# Shaping a minibinder for a DUF1569 domain-containing protein

The binder covers a largely hydrophobic helical stretch and its neighboring loops on the target, a DUF1569 domain-containing protein from Gemmataceae. It is a helical minibinder of 94 residues. All structures and binding effects described here come from computation, not measurement.

Target sequence: MPDRRKLTFATLDDAVRDAENLFAKGYDKAGNWDLAQVCFHLAEWMRYPIEGYPQLPLVLRPVFWLVRTAASKKIRNKILTEGFQAGGRTMPQTVSEPGGNASEAVAKLKDVAERFQGHTGPIHPSPLFGPLNKGDALQLQLLHCAHHLSFLIPK

Starting binder: SLEPLLKALDEAYEYLENPGKPPPERKKRIALASVRLLVEFGYPERARAYIKEMKEEVEALGKRDPRYTDEFVEGFKSALDDEFEDSLERVRRQ

Computed backbone of the complex, before any changes:
């Protein structure tokens, strides 16, 4: 089983190009998700800051509120720099069903990345971090892309 | 320590990643953890408000979702109250 990559993206275009390369060359999986699942997931989360977040289910609201309210700026900054706890505790790839069309998924990620980059309006408050400027929102997207793409190893 | 909160956050994200309806036991587990965390972090009045809202939601689910049997609904509501009282007692011992 291959080891996941160590990735850092400077731009969303770099992340999209990485996904395009995986599609073109094929890849080996270090995790449970295929390329389509990764790209659809990344596009969905990338869309939320510019279009709005879905309403949190009632059951989850105290956990998110406590993180926003009780977590120190130091803890918030740690979460931001490490992504969604990319060190293995969070975001296990537990979905067992294969993704859809990989070509469609890569195209969707590219489309949303272009829309994110071109967005000049307000950034919707994150359920986890509250209000973010566009630079911080972008950094979270780059970390999220690096996390999930790292499990796909180009051939 | 923040470890219990971060563990609850992990479970909350797993809940959001599930495209179907989560099992009722998963909702119950997260709700009980939420009550505990609110009390332990010093927000017992928020925990009371949350319990009220969760009881209303669980009662409504019992009317439209067969997985929420009458026994499960009553047990869930009772467990919320028990967790609140247990959490208050734990905080008082500190």
């Amino acid at each position: 089983m291959p080891d996941r990559r160590k990735l850092t993206f400077a731009t969303l275009d770099d992340a999209v190009r990485d996904a395009e390369n995986l599609f073109a060359k094929g890849y080996d999986k270090a995790g449970n998700w295929d390329l389509a699942q990764v790209c659809f997931h990344l596009a969905e989360w990338m869309r939320y800051p510019i279009e709005g977040y879905p309403q949190l289910p009632l059951v989850l609201r105290p956990v998110f509120w406590l993180v926003r309210t009780a977590a120190s700026k130091k803890i918030r900054n740690k979460i931001l720099t490490e992504g969604f706890q990319a060190g293995g505790r969070t975001m296990p790839q537990t979905v067992s069903e294969p993704g859809g069309n990989a070509s469609e998924a890569v195209a969707k990620l590219k489309d949303v990345a272009e829309r994110f980059q071109g967005h000049t309006g307000p950034i919707h408050p994150s359920p986890l971090f509250g209000p973010l400027n566009k630079g911080d929102a972008l950094q979270l997207q780059l970390l999220h892309c690096a996390h999930h793409l790292s499990f796909l190893i180009p051939k | 320590s923040l470890e219990p909160l971060l563990k609850a956050l992990d479970e909350a994200y797993e809940y959001l990643e599930n495209p179907g309806k989560p099992p009722p036991e998963r909702k119950k587990r997260i709700a009980l953890a939420s009550v505990r965390l609110l009390v332990e972090f010093g927000y017992p009045e928020r925990a009371r408000a949350y319990i009220k809202e969760m009881k209303e939601e669980v009662e409504a689910l019992g009317k439209r979702d067969p997985r929420y049997t009458d026994e499960f609904v009553e047990g869930f509501k009772s467990a919320l109250d028990d967790e609140f009282e247990d959490s208050l007692e734990r905080v008082r011992r500190q």

The target's helical surface runs from Leu58 to Ile75, and an adjacent loop presents Arg89, Thr90, Met91 and Pro92. Every mutation is in the binder, and each step is made on, and compared with, the best design so far.

## Step 1: p.Glu17Thr + p.Tyr43Asn + p.Glu57Lys

How does the starting design respond to these polar side chains?

Prediction: They are predicted to be tolerated, with about the same result, so the starting design stays. Binder Glu17 only grazes the target, whereas Thr17 rests on target Pro92. Asn43 keeps target Trp65 but loses Leu66, and Lys57 meets target Leu58 as glutamate does. The small gains and losses may cancel.

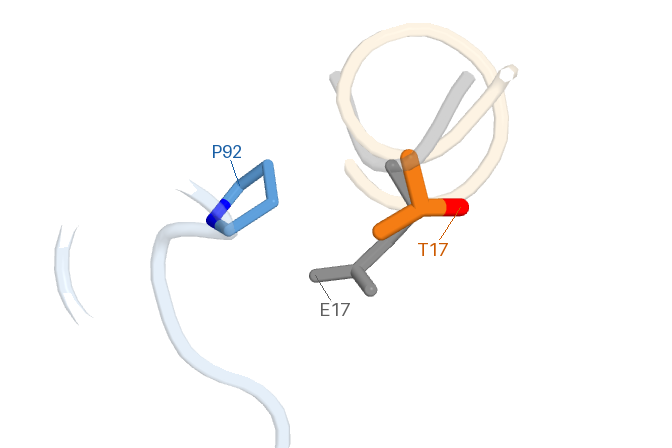
p.Glu17Thr near target Pro92, with the old binder laid onto the new pose, the old side chain gray, the new one orange and target residues blue. Only one of the repeated predictions is pictured each time, with dashes for its possible hydrogen bonds; the text counts only contacts that most of the models share.

## Step 2: p.Leu2Phe + p.Leu5Ile + p.Tyr15Ile + p.Lys27Asn

What follows from reshaping the hydrophobic face of the first helix?

Prediction: The set is expected to enhance affinity and is carried forward. Binder position 2 moves from target Ile75 to Ala70, Ala71 and Lys74, where small alanines leave room for a ring. Ile5 keeps target Leu66 and Val67 but loses Val63, Ile15 retains only target Leu60, and Asn27 stays on target Val59. Binder Glu17 also forms a salt bridge with target Arg89, which may contribute, though no single change can be credited.

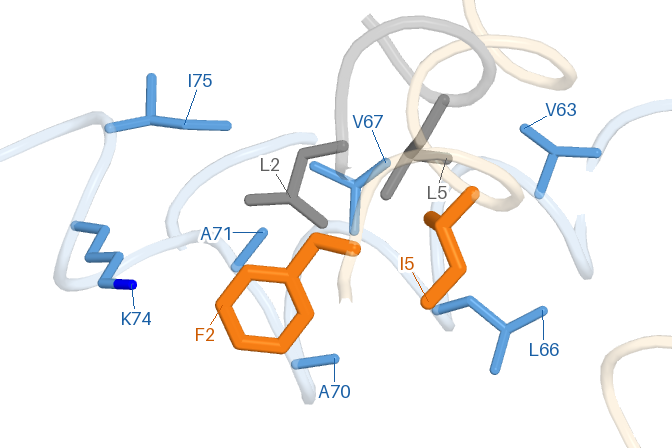
p.Leu5Ile and p.Leu2Phe beside target Val63, Leu66, Val67, Ala70, Ala71, Lys74 and Ile75.

## Step 3: p.Glu14Asp + p.Leu38Met + p.Leu61Ile

Do three conservative replacements matter?

Prediction: This variant outperforms in silico and becomes the best design so far. The shorter Asp14 preserves the binder's salt bridge to target Arg89. Flexible Met38 keeps target Pro62 and Leu66 while releasing Trp65, and binder Tyr43 trades target Leu66 for Thr69. Position 61 makes no lasting contact in either form. These modest shifts do not clearly explain the gain.

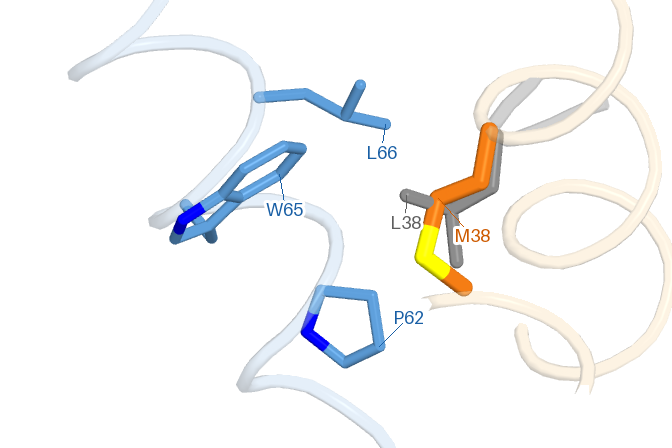
p.Leu38Met with target Pro62, Trp65 and Leu66.

## Step 4: p.Phe2Leu + p.Ile15Tyr + p.Asn27Asp

What happens when two original residues return alongside a new acid?

Prediction: The combination is computed to be unfavorable and is dropped. Binder Leu2 covers target Ala70 and Ala71 as phenylalanine does, and Tyr15 extends beyond target Leu60 to Pro57 and Val59. Asp27, however, nearly leaves target Val59, and the bridge from binder Glu17 to target Arg89 disappears. That lost charge pair may outweigh the added packing.

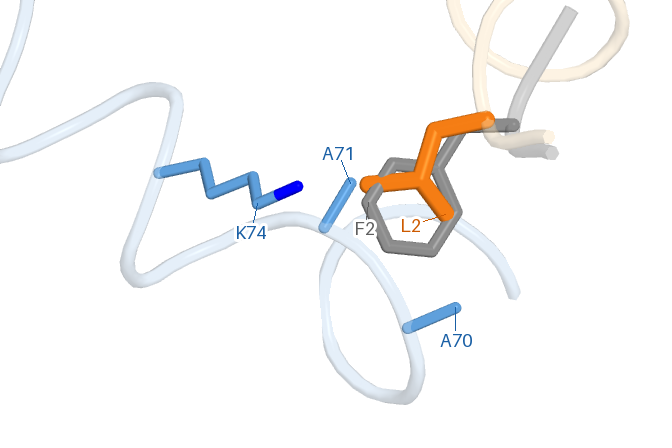
p.Phe2Leu facing target Ala70, Ala71 and Lys74.

## Step 5: p.Leu6Arg + p.Tyr13Phe + p.Glu17Thr

How does the first helix fare with an added base, one less hydroxyl and one less acid?

Prediction: These mutations are expected to reduce affinity and are not kept. Binder Phe13 matches tyrosine's contacts with target Phe64, Arg89 and Thr90, while Arg6 loses leucine's faint touch on target Ile75. Thr17 cannot pair with target Arg89, and binder Asp10 loses its bridge too. Threonine is tolerated in step 1, but there Glu17 has no bridge to give up.

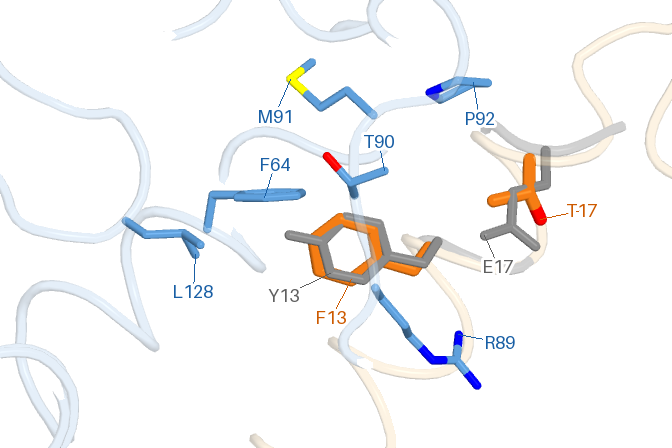
p.Tyr13Phe and p.Glu17Thr near target Phe64, Arg89, Thr90, Met91 and Pro92.

## Step 6: p.Phe2Val + p.Glu17Tyr + p.Leu37His + p.Arg46Ser

What is the effect of changing side-chain size across all three helices?

Prediction: The variant underperforms in silico and is set aside. Binder Tyr17 hydrogen-bonds to the backbone of target Thr90, replacing the Arg89 bridge and Pro92 contact. Val2 reaches target Ala70 but no longer Ala71, and Ser46 scarcely meets target Trp65, on which arginine's long chain rests. His37 stays against target Leu66. The new bond apparently cannot offset these losses.

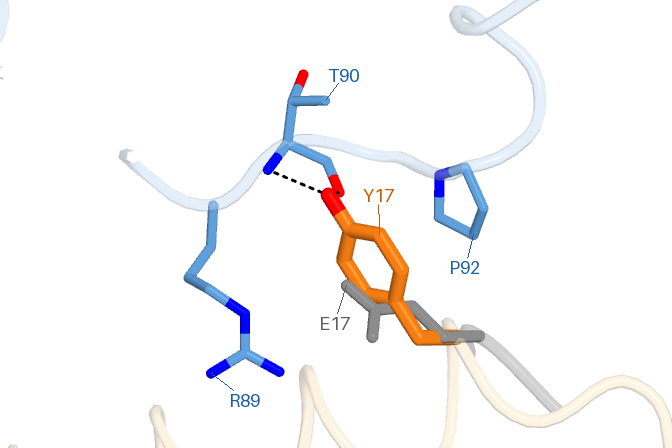
p.Glu17Tyr beside target Arg89, Thr90 and Pro92.

## Step 7: p.Asp10Glu + p.Tyr13Glu + p.Arg46Gln

What do two glutamates near the target's arginine and a glutamine in the third helix do?

Prediction: Together they are predicted to impair binding, so they are discarded. Binder Glu10 keeps aspartate's charge yet loses the bridge to target Arg89. Glu13 gives up the ring's packing on target Phe64 and only skims the loop, while Gln46 still meets target Trp65. An acid seems to need the right placement as well as the right charge.

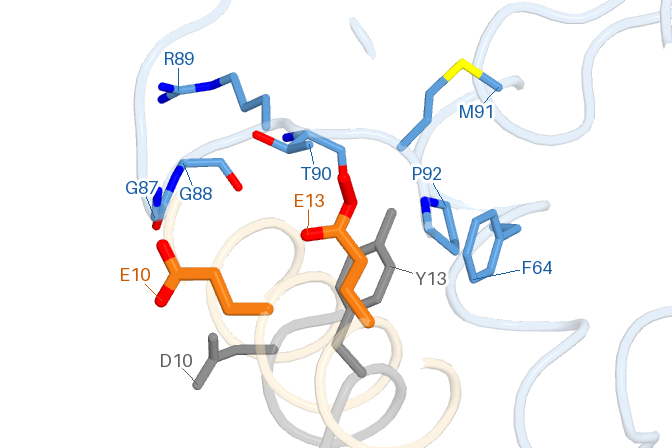
p.Tyr13Glu and p.Asp10Glu near target Phe64, Arg89, Thr90 and Met91.

## Step 8: p.Ile15Trp + p.Leu16Phe + p.Tyr50Phe

How does this hydrophobic surface receive three new aromatic side chains?

Prediction: They are predicted to be strongly damaging and go no further. Binder Trp15 adds target Pro57, but Phe16 loses Pro57 and Leu60, and binder Tyr13 slips off target Phe64. Lacking a hydroxyl, Phe50 cannot hydrogen-bond to the backbone of target Val59, and it also leaves Leu58. Both crowding and the missing bond are plausible causes.

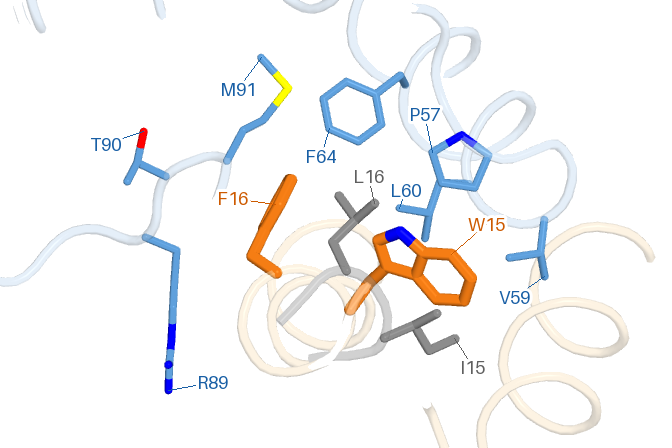
p.Leu16Phe and p.Ile15Trp with target Pro57, Val59, Leu60 and Phe64.

## Step 9: p.Ile5Leu + p.Leu9Ala + p.Arg46Leu

What comes of adding two leucines while shortening another?

Prediction: A large drop in affinity is expected, and the best design so far stands. Binder Leu9 nestles among target Val63, Phe64, Val67 and Leu128, whereas Ala9 only brushes the valines. Leu5 keeps target Leu66 and Val67, and Leu46 keeps target Trp65. A gap in the hydrophobic center is the likeliest explanation.

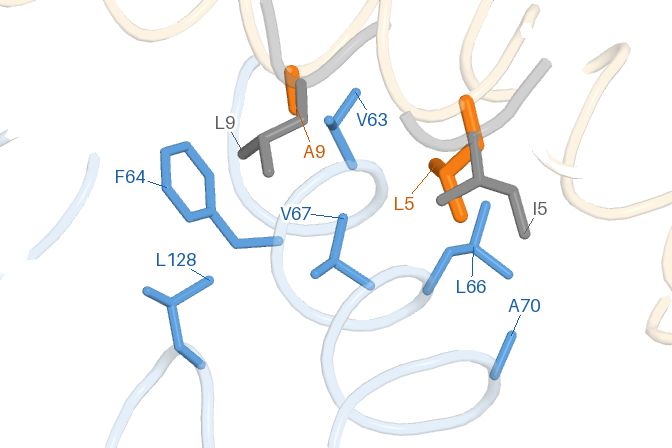
p.Ile5Leu and p.Leu9Ala among target Val63, Phe64, Leu66, Val67 and Leu128.

## Step 10: p.Tyr13Pro + p.Leu16Ala + p.Ala31Ile

What if bulk moves from the first helix to the second?

Prediction: The result is computed to be unfavorable and is not retained. Binder Ile31 settles on target Val59, which alanine hardly reaches. But Ala16 exchanges target Pro57, Leu60, Phe64 and Pro92 for Met91 alone, and Pro13 also loses Phe64. Uncovering that ring probably costs more than Ile31 adds, and proline may strain the helix.

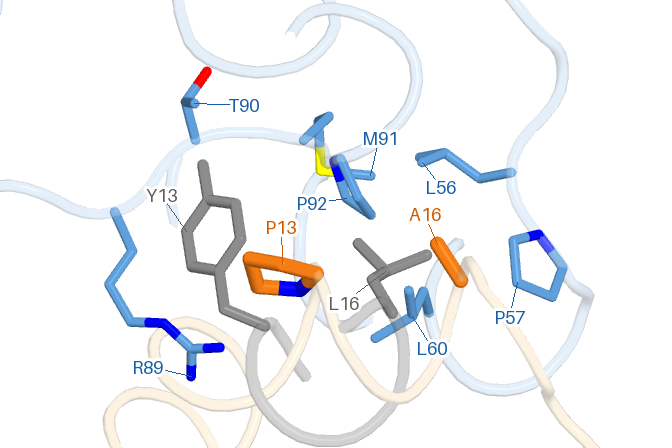
p.Tyr13Pro and p.Leu16Ala near target Pro57, Leu60, Arg89, Thr90, Met91 and Pro92.

## Step 11: p.Phe2Leu + p.Leu6Phe + p.Pro19Leu

What happens when phenylalanine moves one turn along the helix and a loop proline is replaced?

Prediction: The changes are predicted to improve binding and are carried forward. Binder Leu2 holds target Ala70 and Ala71, while Phe6 lies against target Ala71 and Ile75, where leucine only grazes Ile75. Position 19 has no stable contact either way. The broader hydrophobic coverage may explain the gain, which comes despite binder Arg46 approaching the like-charged target Arg68.

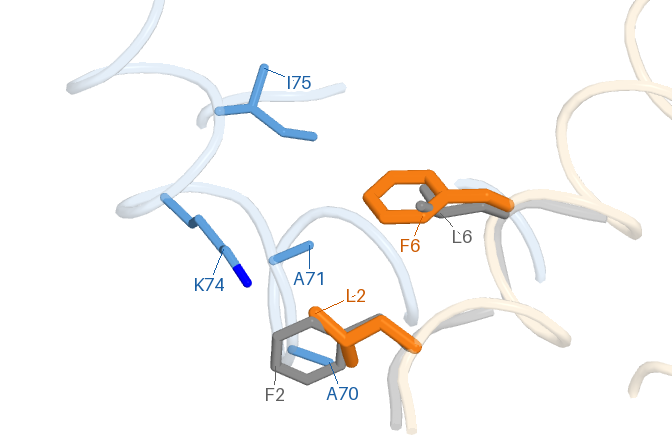
p.Phe2Leu and p.Leu6Phe beside target Ala70, Ala71, Lys74 and Ile75.

## Step 12: p.Leu9Met + p.Tyr13Glu + p.Tyr50Val

How does the interface respond to replacing a leucine and two tyrosines?

Prediction: This set is computed to be highly unfavorable and is rejected. The binder cannot be placed reliably, so its new contacts are unknown. The mutations alter binder Leu9's hydrophobic fit, remove Tyr13's ring from target Phe64 and eliminate the hydroxyl with which Tyr50 can bond to target Val59. Disturbing several anchors at once may be too much.

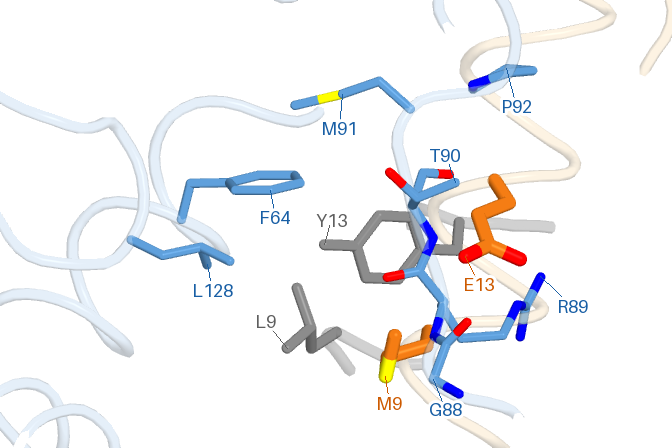
p.Tyr13Glu and p.Leu9Met near target Phe64, Arg89 and Leu128, with the variant laid onto the earlier design's pose.

## Step 13: p.Ala8Ile + p.Asp14Asn + p.Glu17Asp + p.Leu37Tyr

What results from two larger side chains and a reworked acidic cluster?

Prediction: The design underperforms in silico and is left behind. Binder Asp17 maintains the bridge to target Arg89, but neutral Asn14 offers only a hydrogen bond. Ile8 and Tyr37 stay on target Val63 and Leu66, respectively, without finding new partners, and binder Leu16 loses target Phe64. Weaker charge pairing and disturbed packing could both contribute.

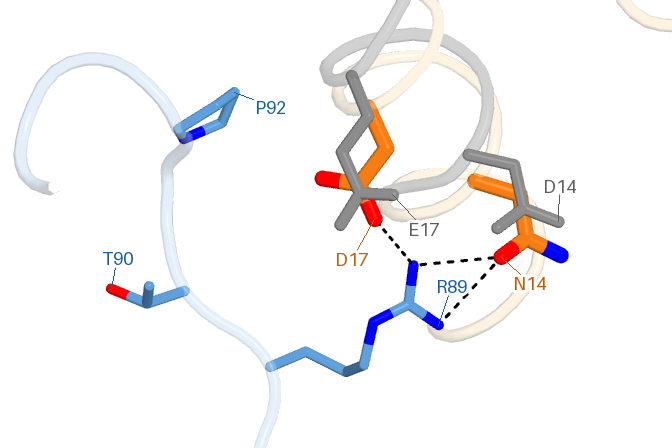
p.Glu17Asp and p.Asp14Asn with target Arg89, Thr90 and Pro92.

## Step 14: p.Leu9Phe + p.Glu17Arg + p.Glu53Ile

What do a central ring, a charge reversal and an added isoleucine bring?

Prediction: They are predicted to impair binding severely and are not adopted. Binder Phe9 keeps leucine's partners and Ile53 stays on target Leu58, but the pose shifts and binder Leu2 leaves target Ala70 and Ala71. Arg17 forfeits the bridge to target Arg89, and binder Asp10 loses a backbone hydrogen bond with that residue. An oversized ring or charge repulsion could be displacing the helix.

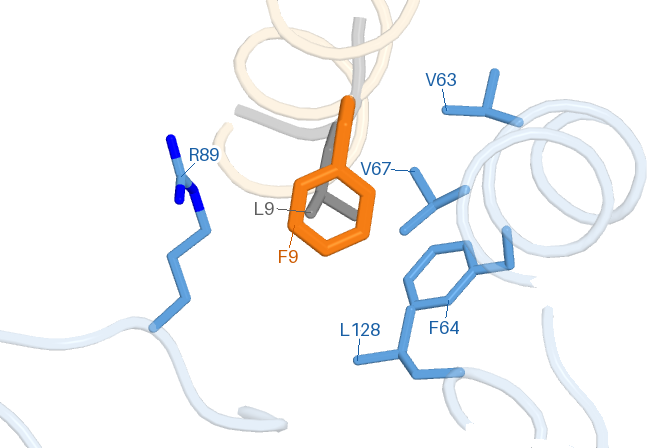
p.Leu9Phe among target Val63, Phe64, Val67 and Leu128.

## Step 15: p.Ala8Asn + p.Leu37Phe + p.Glu53Asp

How do an amide, a ring and a shorter acid affect the fit?

Prediction: The trio is expected to reduce affinity and is dropped. Binder Phe37 and Asp53 keep target Leu66 and Leu58, respectively. Asn8 almost loses alanine's contact with target Val63, and binder Leu2 again comes off target Ala70 and Ala71. A polar amide may be a poor match for valine, loosening this end of the helix.

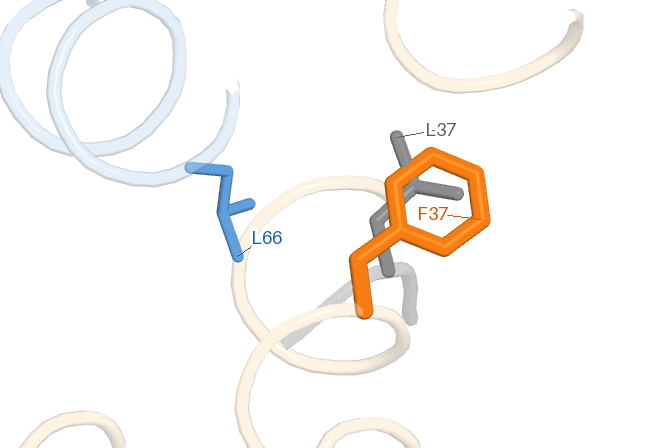
p.Leu37Phe against target Leu66.

## Step 16: p.Ile15Tyr + p.Asn27Asp + p.Lys52Glu

What happens when a tyrosine arrives with two acids?

Prediction: This combination is predicted to be advantageous and is kept. Binder Tyr15 spreads from target Leu60 onto Pro57 and Val59, while Asp27 only skims Val59 and position 52 has no lasting contact. Binder Ile30 trades target Val63 for Val59, and binder Glu57 gains target Leu58. The first two mutations also appear in the unfavorable step 4, but here binder Glu17 keeps its bridge to target Arg89. That difference, Glu52 or the changed background may account for the reversal.

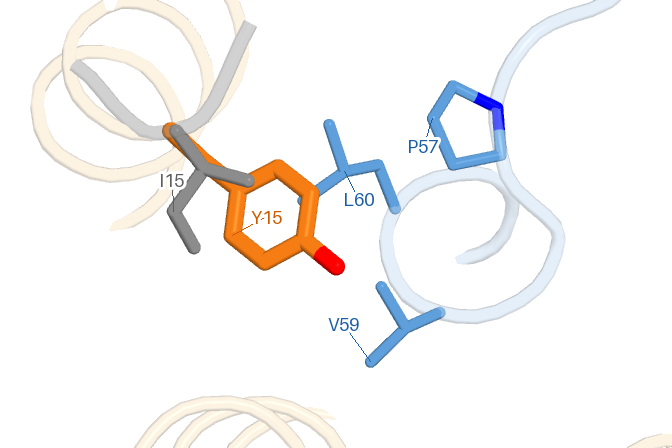
p.Ile15Tyr with target Pro57, Val59 and Leu60.

## The resulting design

The best design overall comes from step 16 and builds on steps 2, 3 and 11. It far outperforms the start in silico, and its interface is modelled with confidence. Its net changes are p.Leu5Ile + p.Leu6Phe + p.Glu14Asp + p.Pro19Leu + p.Lys27Asp + p.Leu38Met + p.Lys52Glu + p.Leu61Ile.

Final binder: SLEPIFKALDEAYDYLENLGKPPPERDKRIALASVRLMVEFGYPERARAYIEEMKEEVEAIGKRDPRYTDEFVEGFKSALDDEFEDSLERVRRQ

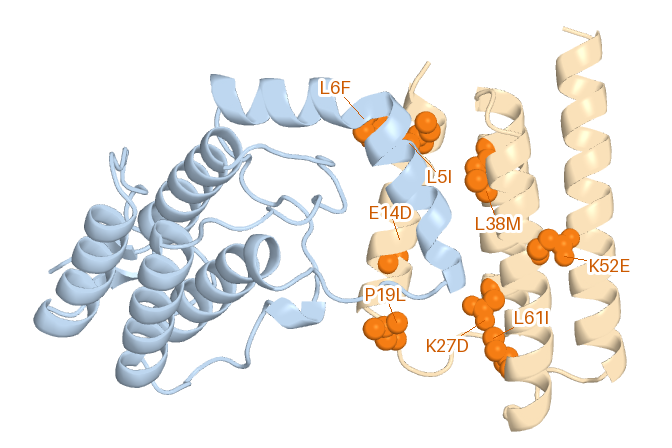
The whole final complex, with the target pale blue, the binder pale orange and side chains that differ from the start as orange spheres.

## What this target wants from a binder

Because mutations come in groups, individual preferences are inferences. The predictions favor a continuous hydrophobic face on the binder's first helix. Leu9 fills the center among target Val63, Phe64, Val67 and Leu128, and Tyr13 covers Phe64. Binder Tyr15 and Leu16 meet target Pro57 and Leu60, while binder Leu2, Ile5 and Phe6 extend the coverage toward target Ile75.

They also favor acids at binder positions 10, 14 and 17 around target Arg89, and tyrosine at binder position 50 for its hydrogen bond to the backbone of target Val59. Binder Leu37 and Met38 supply nonpolar cover for target Leu66, and the long side chain at binder position 46 rests on target Trp65.

The predictions argue against resizing binder Leu9 or Leu16, removing the ring at position 13 or the hydroxyl at position 50, placing a polar group at position 8, and neutralizing or reversing the acids once they pair with target Arg89.